The target was a DUF1127 domain-containing protein from Roseobacteraceae.

Target sequence: MAQALNATTQTLGFADRFAEFRKNLADRWARYRVYQETLAELSHLDDRDLLDLGMSRSQIRQVALEAAYGN

Starting nanobody, numbered sequentially along the chain: QVQLVETGGGLVQAGGSLRLSCAASGSISGILRMGWFRQAPGKEREFVATISRRRGSTYYADSVKGRFTISRDNGKNMVYLQMHSLKPEDTAIYYCAAGNAAVLDPPEFVNYWGQGTQVTVSS

Modelled complex:
């Protein structure tokens, strides 16, 4: 019991911290890709389709940012 | 809020076909993509297919390419997954997914999930 608790509280060595760093970079890159792809898709829509989505062409960047990075 | 309801699951023999349907309701105007994921027992939920709601562009996982077809009801609130040449390894709970982003894979970009429908392919 105590050995498992100690292992839990001392979980992150250098290799573990490096793996966590790489995962965080990959997550940030994935969100950037989602932003870029959402931006591209919305930019190919005509003004009628954008209006049906409830936005103007000037809002495309804000909407893409929110889709990729928003809550 | 958006609700997704799947139908069409069931038991089918290997080599057989099934058609899944997903009905979306609620505040669906902001949805850019709909699609399907599946989860076999003891495995993680995996991407199957996606379709753009406005542009109709499709993308498939390699494991289902050529056997499954995703389609939509003319930009409306229905999405379908037609499955042919089913194999026992296709056995899973199939979930309808929808998102406000242009991608659904990886699944953390999915904003709405359905309850799932069971597909069982017997040998």
């Amino acid at each position: 019991m105590a050995q498992a608790l100690n292992a839990t509280t001392q979980t992150l060595g250098f290799a573990d911290r490096f793996a966590e760093f790489r995962k965080n970079l990959a997550d940030r890159w994935a969100r950037y890709r989602v932003y870029q792809e959402t931006l591209a898709e919305l930019s190919h829509l005509d003004d009628r389709d954008l209006l049906d989505l409830g936005m103007s062409r000037s809002q495309i960047r804000q909407v893409a940012l929110e889709a990729a990075y928003g809550n | 809020q958006v609700q997704l309801v799947e139908t069409g699951g069931g038991l089918v023999q290997a080599g057989g076909s099934l058609r899944l349907s997903c009905a979306a309701s609620g505040s669906i105007s902001g949805i850019l993509r709909m699609g399907w994921f599946r989860q076999a027992p003891g495995k993680e939920r995996e991407f199957v297919a996606t379709i753009s709601r406005r542009r109709g562009s499709t993308y498939y996982a390699d494991s289902v390419k050529g056997r499954f077809t995703i389609s939509r009801d003319n930009g409306k609130n229905m999405v379908y997954l037609q499955m042919h040449s089913l194999k026992p390894e296709d056995t899973a709970i199939y979930y309808c997914a929808a998102g406000n982003a242009a991608v659904l894979d990886p699944p953390e970009f999915v904003n709405y999930w359905g309850q799932g429908t069971q597909v069982t392919v017997s040998s």

All structures and binding outcomes described here were computed, and none was measured.

## Candidate 1

The nanobody received L to P at position 32, R to Q at position 54 and R to Y at position 55. L32 had touched target L42 and L53, R54 had formed salt bridges with target D49 and D52, and R55 had lain against target E41, H44 and L45.

Here the mutations lowered predicted binding, and the starting design remained the current lead. No reliable complex emerged. Losing two positive charges beside an acidic patch may have hurt, as may the proline.

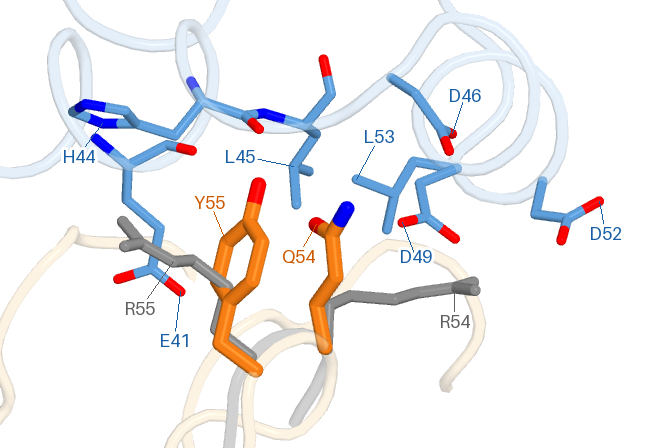
R to Y at position 55 and R to Q at position 54, overlaid on the earlier pose near target E41, L45, D49 and D52, with old side chains gray, new ones orange and target residues blue. In every panel, a dashed line is a polar contact in that particular model; only those that persist from model to model count as bonds in the text.

## Candidate 2

CDR3 received D to E at position 105 and E to Q at position 108. D105 had made no steady contact, while E108 had sat near the similarly charged target D27.

The variant's predicted affinity rose above the current lead's, and both mutations were kept. Q108 hydrogen-bonded to target D27, and E105 made a backbone hydrogen bond with target R33. A neutral amide plausibly relieved the repulsion, although neither mutation was tested alone.

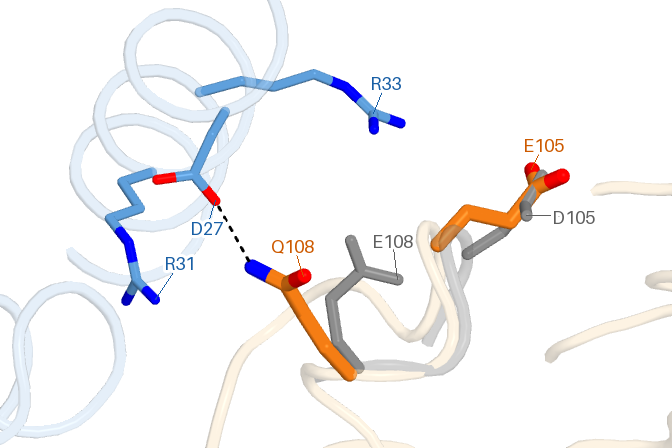
E to Q at position 108 and D to E at position 105, with target D27, R31 and R33.

## Candidate 3

This candidate combined L to Y at position 32 with A to F at position 101. L32 had rested on target L42 and L53, and A101 had grazed target V34, T38 and A67.

With both introduced, the computed verdict was severe impairment. No dependable binding pose was found, perhaps because one or both aromatic rings lacked room.

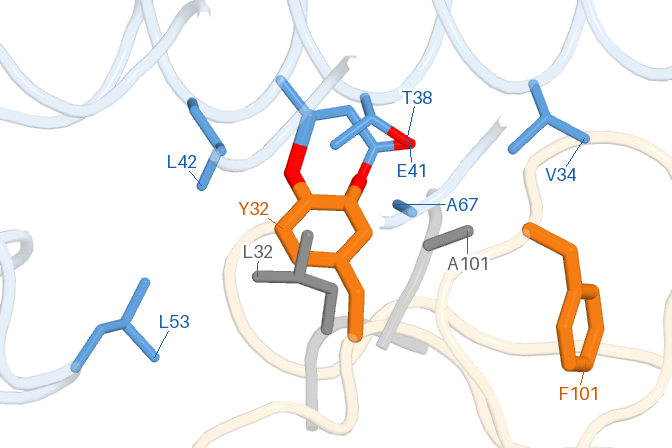
L to Y at position 32 and A to F at position 101, with target T38, L42, L53 and A67.

## Candidate 4

The mutation N to I at position 100 replaced a CDR3 residue that had only brushed target T38 and A67.

Relative to the current lead, it was predicted to bind about equally, and it was not adopted. I100 packed against target E66 and A67, while binder L32, R54, R55 and V103 gained or lost contacts. These shifts may have offset the new packing.

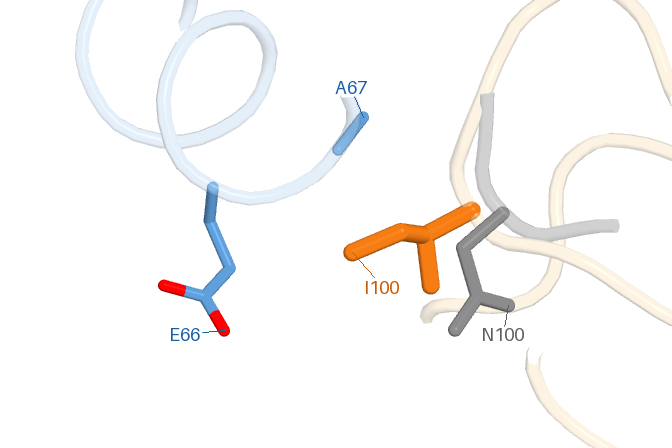
N to I at position 100, with target E66 and A67.

## Candidate 5

Next came A to L at position 102 in CDR3. The alanine had nestled against target E37, T38 and E41, making a backbone hydrogen bond with T38.

Computationally, this binder compared very unfavorably with the current lead. It could not be placed confidently on the target. A methyl group probably fitted where leucine would push the loop away from the helix.

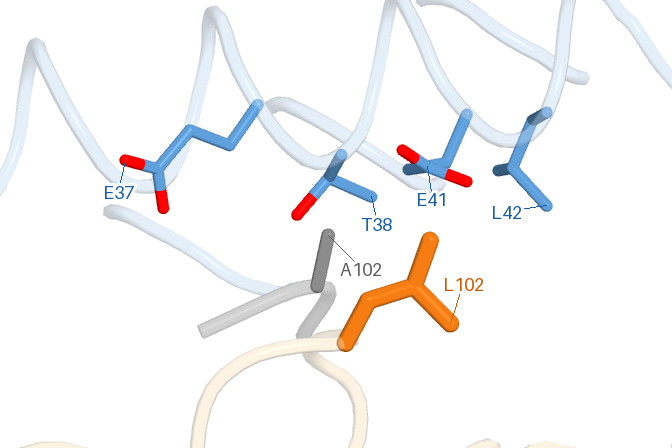
A to L at position 102, with target E37, T38, E41 and L42.

## Candidate 6

The mutation F to P at position 109 replaced a CDR3 ring that had covered target A30, R31, V34 and A68.

Here proline sharply lowered predicted binding, leaving no trustworthy pose. It likely removed a broad hydrophobic surface and may also have distorted the loop.

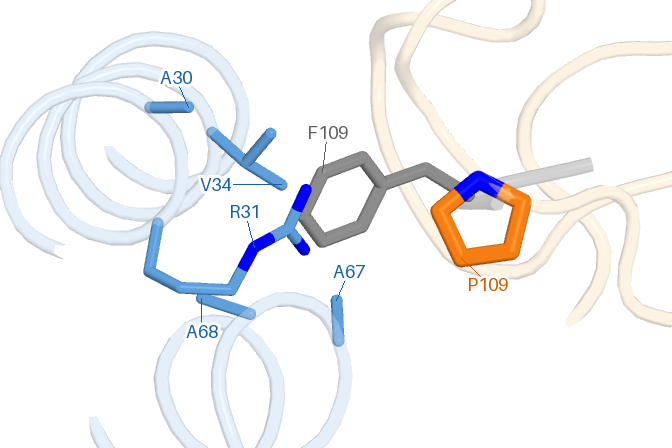
F to P at position 109, with target A30, R31, V34 and A68.

## Candidate 7

In CDR1, L to M at position 32 changed the side chain touching target L42 and L53.

The variant's predicted affinity sank far below the current lead's, and its placement was uncertain. Methionine is also hydrophobic, so leucine's shorter, branched shape seemed to matter.

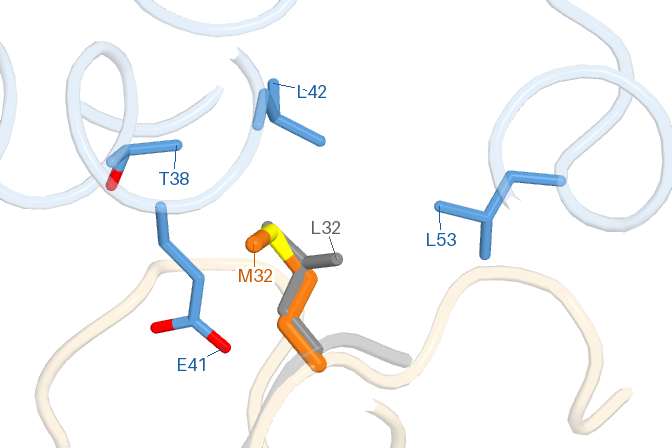
L to M at position 32, with target T38, E41, L42 and L53.

## Candidate 8

This candidate paired S to Y at position 52 with F to Y at position 109. S52 in CDR2 had hydrogen-bonded to target E41, and F109 had contacted target A30, R31, V34 and A68.

With both tyrosines introduced, the modelled verdict was a large impairment, without a reliable complex. Crowding at 52 or a buried hydroxyl at 109 could have been responsible.

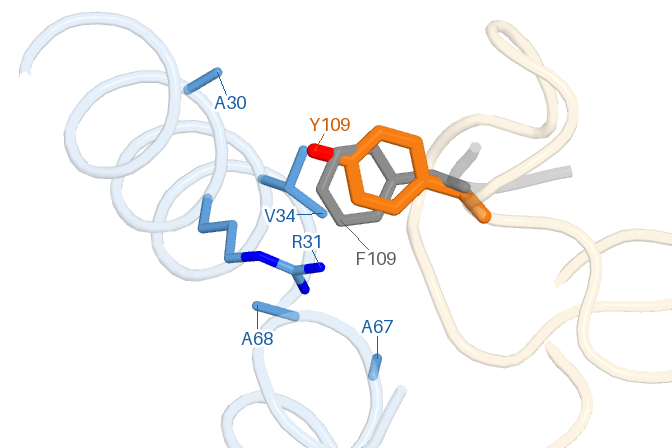
F to Y at position 109, with target A30, R31, V34 and A68.

## Candidate 9

The single mutation S to H at position 52 replaced the serine hydrogen-bonded to target E41.

Relative to the current lead, it was predicted to bind worse. H52 packed against E41 without that bond. Binder R33 gained a salt bridge to the same glutamate, but contacts with target H44, L45 and L53 were lost, suggesting that the larger ring displaced its neighbors.

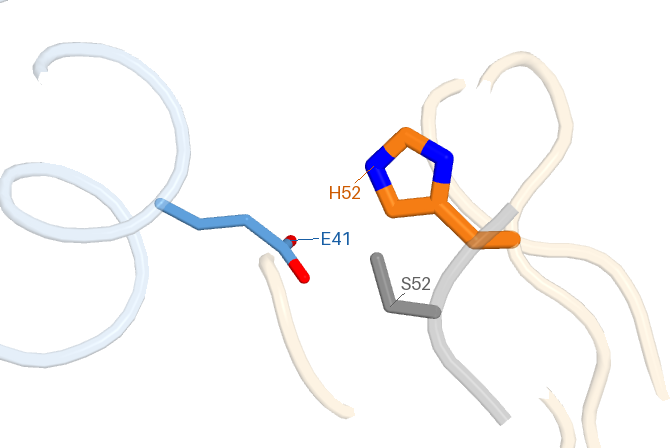
S to H at position 52, with target E41.

## Candidate 10

With F to L at position 109, an aliphatic side chain replaced the ring lying on target A30, R31, V34 and A68.

Computationally, this binder fared far worse than the current lead and found no convincing pose. Together with the proline result, this suggested that the patch needed phenylalanine's broad, flat surface.

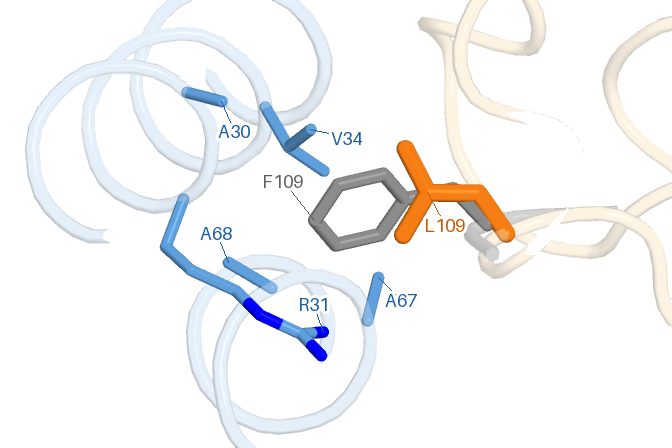
F to L at position 109, with target A30, R31, V34 and A68.

## Candidate 11

In CDR3, V to A at position 103 shortened a side chain that had packed against target V34 and E37.

Here the mutation raised predicted binding, and the variant became the current lead. A103 only skimmed target R33, V34 and E37, while binder A101 now packed against target A67. Less bulk probably let the loop settle more comfortably.

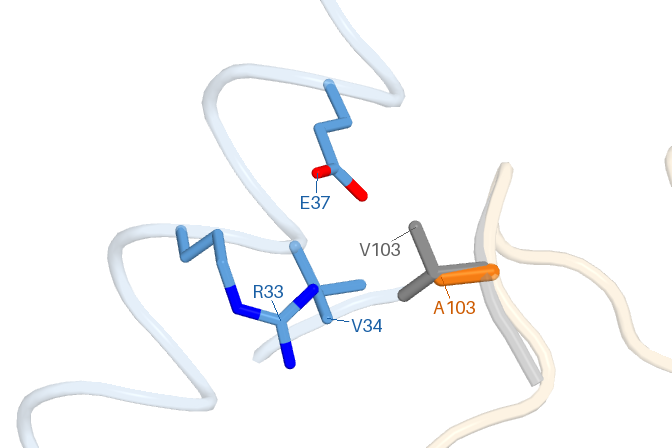
V to A at position 103, with target R33, V34 and E37.

## Candidate 12

The mutations were S to K at position 29, A to G at position 101 and E to D at position 105. S29 had grazed target D52 and L53, A101 had touched target A67, and E105 had made a backbone hydrogen bond with target R33.

The variant's predicted affinity stayed level with the current lead's, and it was set aside. K29 packed against target D52 and L53, G101 made only light contact, and D105 kept the hydrogen bond. Gains and losses may have cancelled.

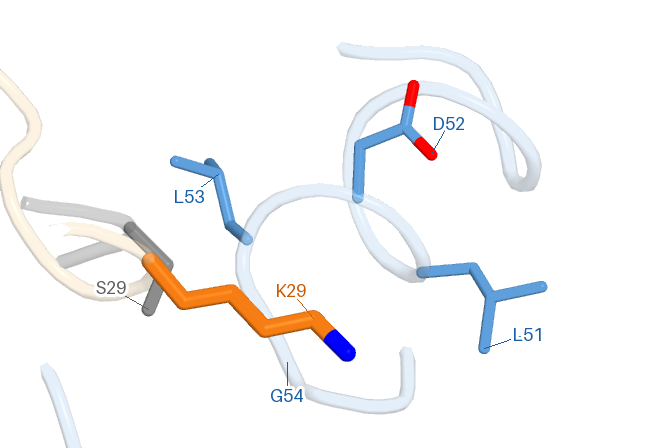
S to K at position 29, with target L51, D52, L53 and G54.

## Candidate 13

The mutation A to Y at position 103 replaced the alanine lightly touching target R33, V34 and E37.

With tyrosine introduced, the computed verdict was strong impairment. Y103 packed against all three and hydrogen-bonded to target R33, but binder A101, E105 and P106 lost their contacts with target A67, R33 and A30, respectively. The ring apparently gained its contacts at the loop's expense.

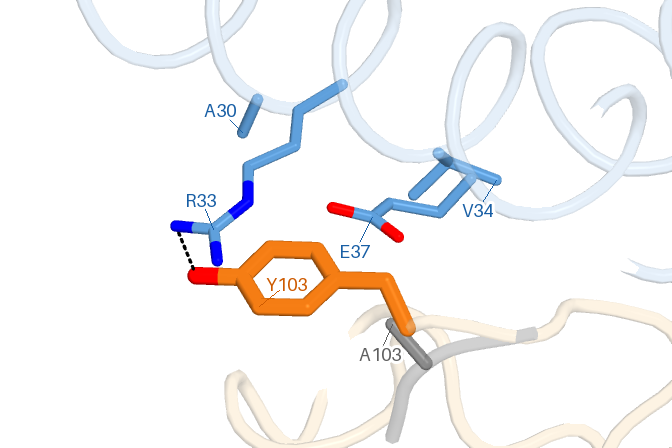
A to Y at position 103, with target A30, R33, V34 and E37.

## Candidate 14

This candidate carried S to K at position 29, R to A at position 54 and N to I at position 100. S29 had brushed target D52 and L53, and N100 target T38 and A67. R54 had touched target L45 and L53 and formed salt bridges with D49 and D52.

Relative to the current lead, it was predicted to bind better, and all three mutations were kept. K29 packed against target G54, A54 against target L45, and I100 against target E66 and A67. Binder R55 gained a salt bridge to target D49, possibly compensating for the missing arginine, while binder L32 shifted from target L53 to E41. No single mutation could be credited.

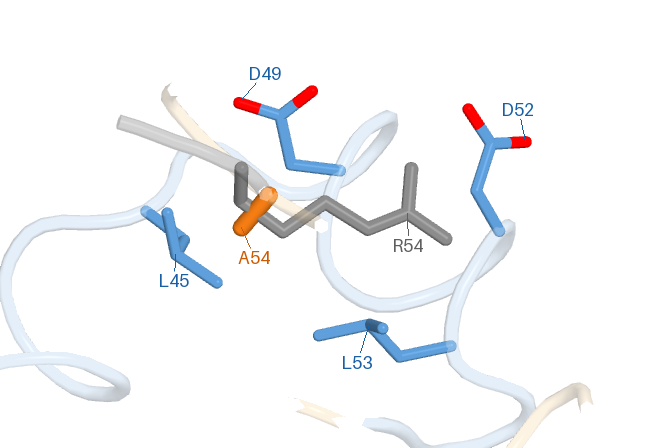
R to A at position 54, with target L45, D49, D52 and L53.

## Candidate 15

Next came A to I at position 54 and A to F at position 101. A54 had rested on target L45, and A101 had skimmed target V34, T38 and A67.

Computationally, this binder compared very poorly with the current lead and had no reliable pose. Both candidates containing F101 fared badly, hinting at limited space there, though each carried another mutation.

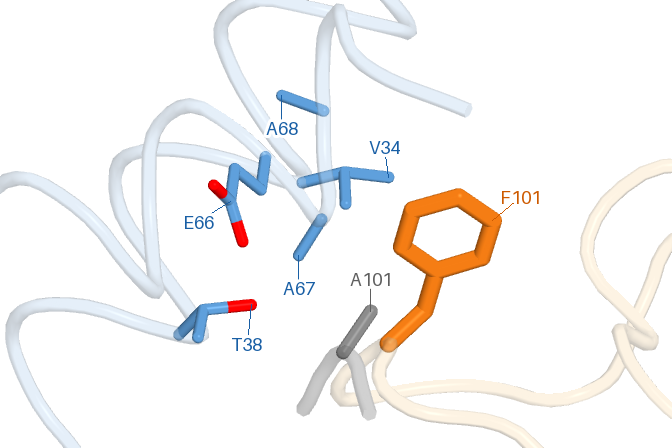
A to F at position 101, with target V34, T38 and A67.

## Candidate 16

The nanobody received R to Q at position 55 and P to M at position 106. R55 had touched target L45 and paired with D49, while P106 had grazed target A30 and R33.

Here the mutations lowered predicted binding. Q55 kept the L45 contact without the salt bridge, and M106 packed against target R33. The hydrogen bonds from binder S52 and Q108 also disappeared. Either the lost charge or a looser CDR3 might explain the decline.

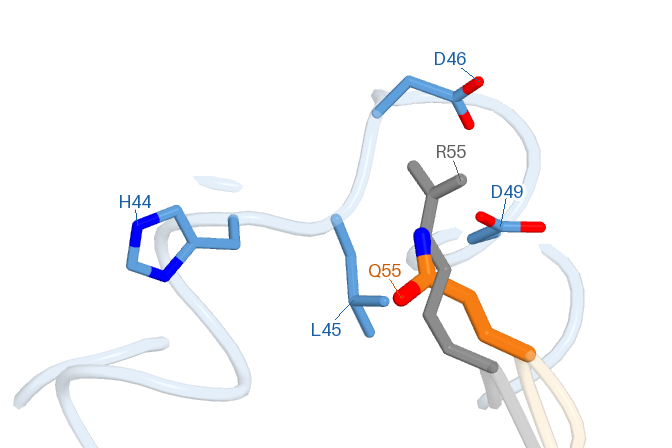
R to Q at position 55, with target H44, L45, D46 and D49.

## Candidate 17

CDR3 received A to I at position 103, L to S at position 104 and E to D at position 105. A103 had brushed target R33, V34 and E37, L104 had lacked a steady partner, and E105 had made its backbone hydrogen bond with target R33.

The variant's predicted affinity fell far below the current lead's. I103 packed against target E37, S104 and D105 made no lasting contact, and binder Q108 lost its bond to target D27. A new backbone bond between binder G30 and target L53 evidently did not compensate. Renewed bulk at 103 was one plausible cause.

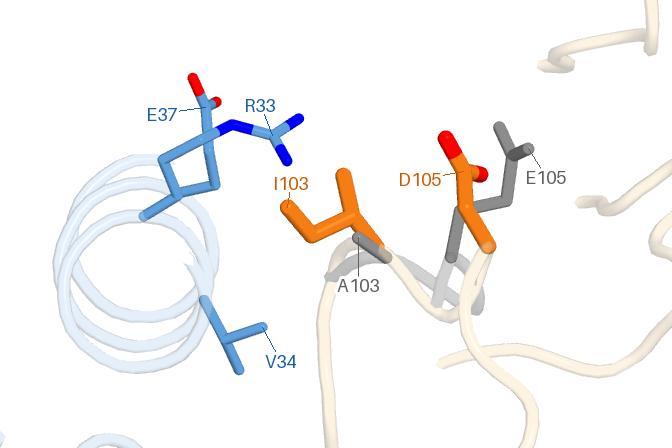
A to I at position 103 and E to D at position 105, with target R33, V34 and E37.

## Candidate 18

The mutation L to P at position 32 now appeared alone, replacing the leucine against target E41 and L42.

With proline introduced, the modelled verdict was severe impairment, and no credible complex emerged. As with methionine, losing leucine's fit probably mattered, and proline may also have strained CDR1.

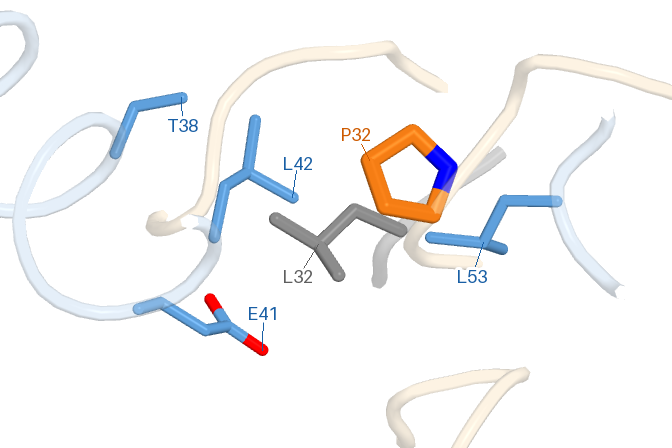
L to P at position 32, with target T38, E41, L42 and L53.

## Candidate 19

The mutations were A to V at position 54, A to I at position 103 and E to P at position 105. A54 had touched target L45, A103 had grazed target R33, V34 and E37, and E105 had hydrogen-bonded with target R33.

Relative to the current lead, the variant was predicted to bind far worse. V54 packed against target D49 and L53, and I103 against target R33, V34 and E37. P105 lost the backbone hydrogen bond, and binder F109 lost target A68. Bulk at 103 or proline's constrained backbone may have unseated CDR3.

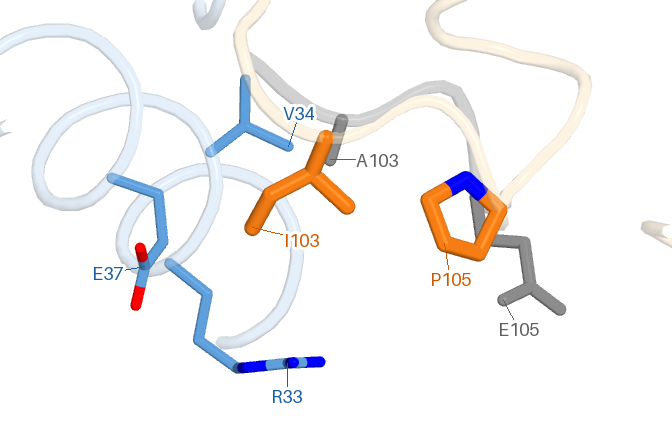
A to I at position 103 and E to P at position 105, with target R33, V34 and E37.

## The resulting design

Candidate 14 was the best overall, retaining the mutations from candidates 2 and 11. It differed from the start by K29, A54, I100, A103, E105 and Q108. It was predicted to bind far better than the starting nanobody, with moderate confidence in its modelled interface.

Final sequence: QVQLVETGGGLVQAGGSLRLSCAASGSIKGILRMGWFRQAPGKEREFVATISRARGSTYYADSVKGRFTISRDNGKNMVYLQMHSLKPEDTAIYYCAAGIAAALEPPQFVNYWGQGTQVTVSS

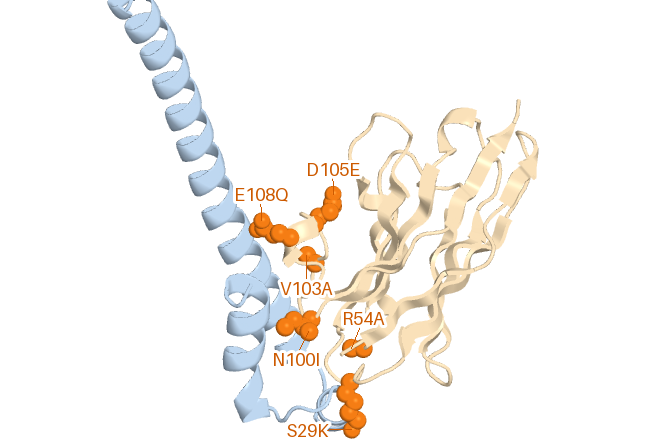
The final complex, with the target pale blue, the binder pale orange and side chains that differ from the start as orange spheres.

## What the predictions favored

The predictions favored closely fitted nonpolar side chains on the binder: leucine at 32 against target E41 and L42, alanine at 102 against target T38, and phenylalanine at 109 across target A30, R31, V34 and A68. Alanine was preferred at 103. K29, A54 and I100 were favored as a group.

The target's acidic residues were best met by positive or neutral polar partners: binder R33 and S52 at target E41, binder R55 at target D49, and binder Q108 at target D27. Binder E105 added a backbone hydrogen bond with target R33.

The predictions argued against replacing binder L32 or F109, even conservatively, and against enlarging positions 52, 102 or 103. Less directly, combined mutations cautioned against an aromatic ring at 101 and a negative charge facing target D27.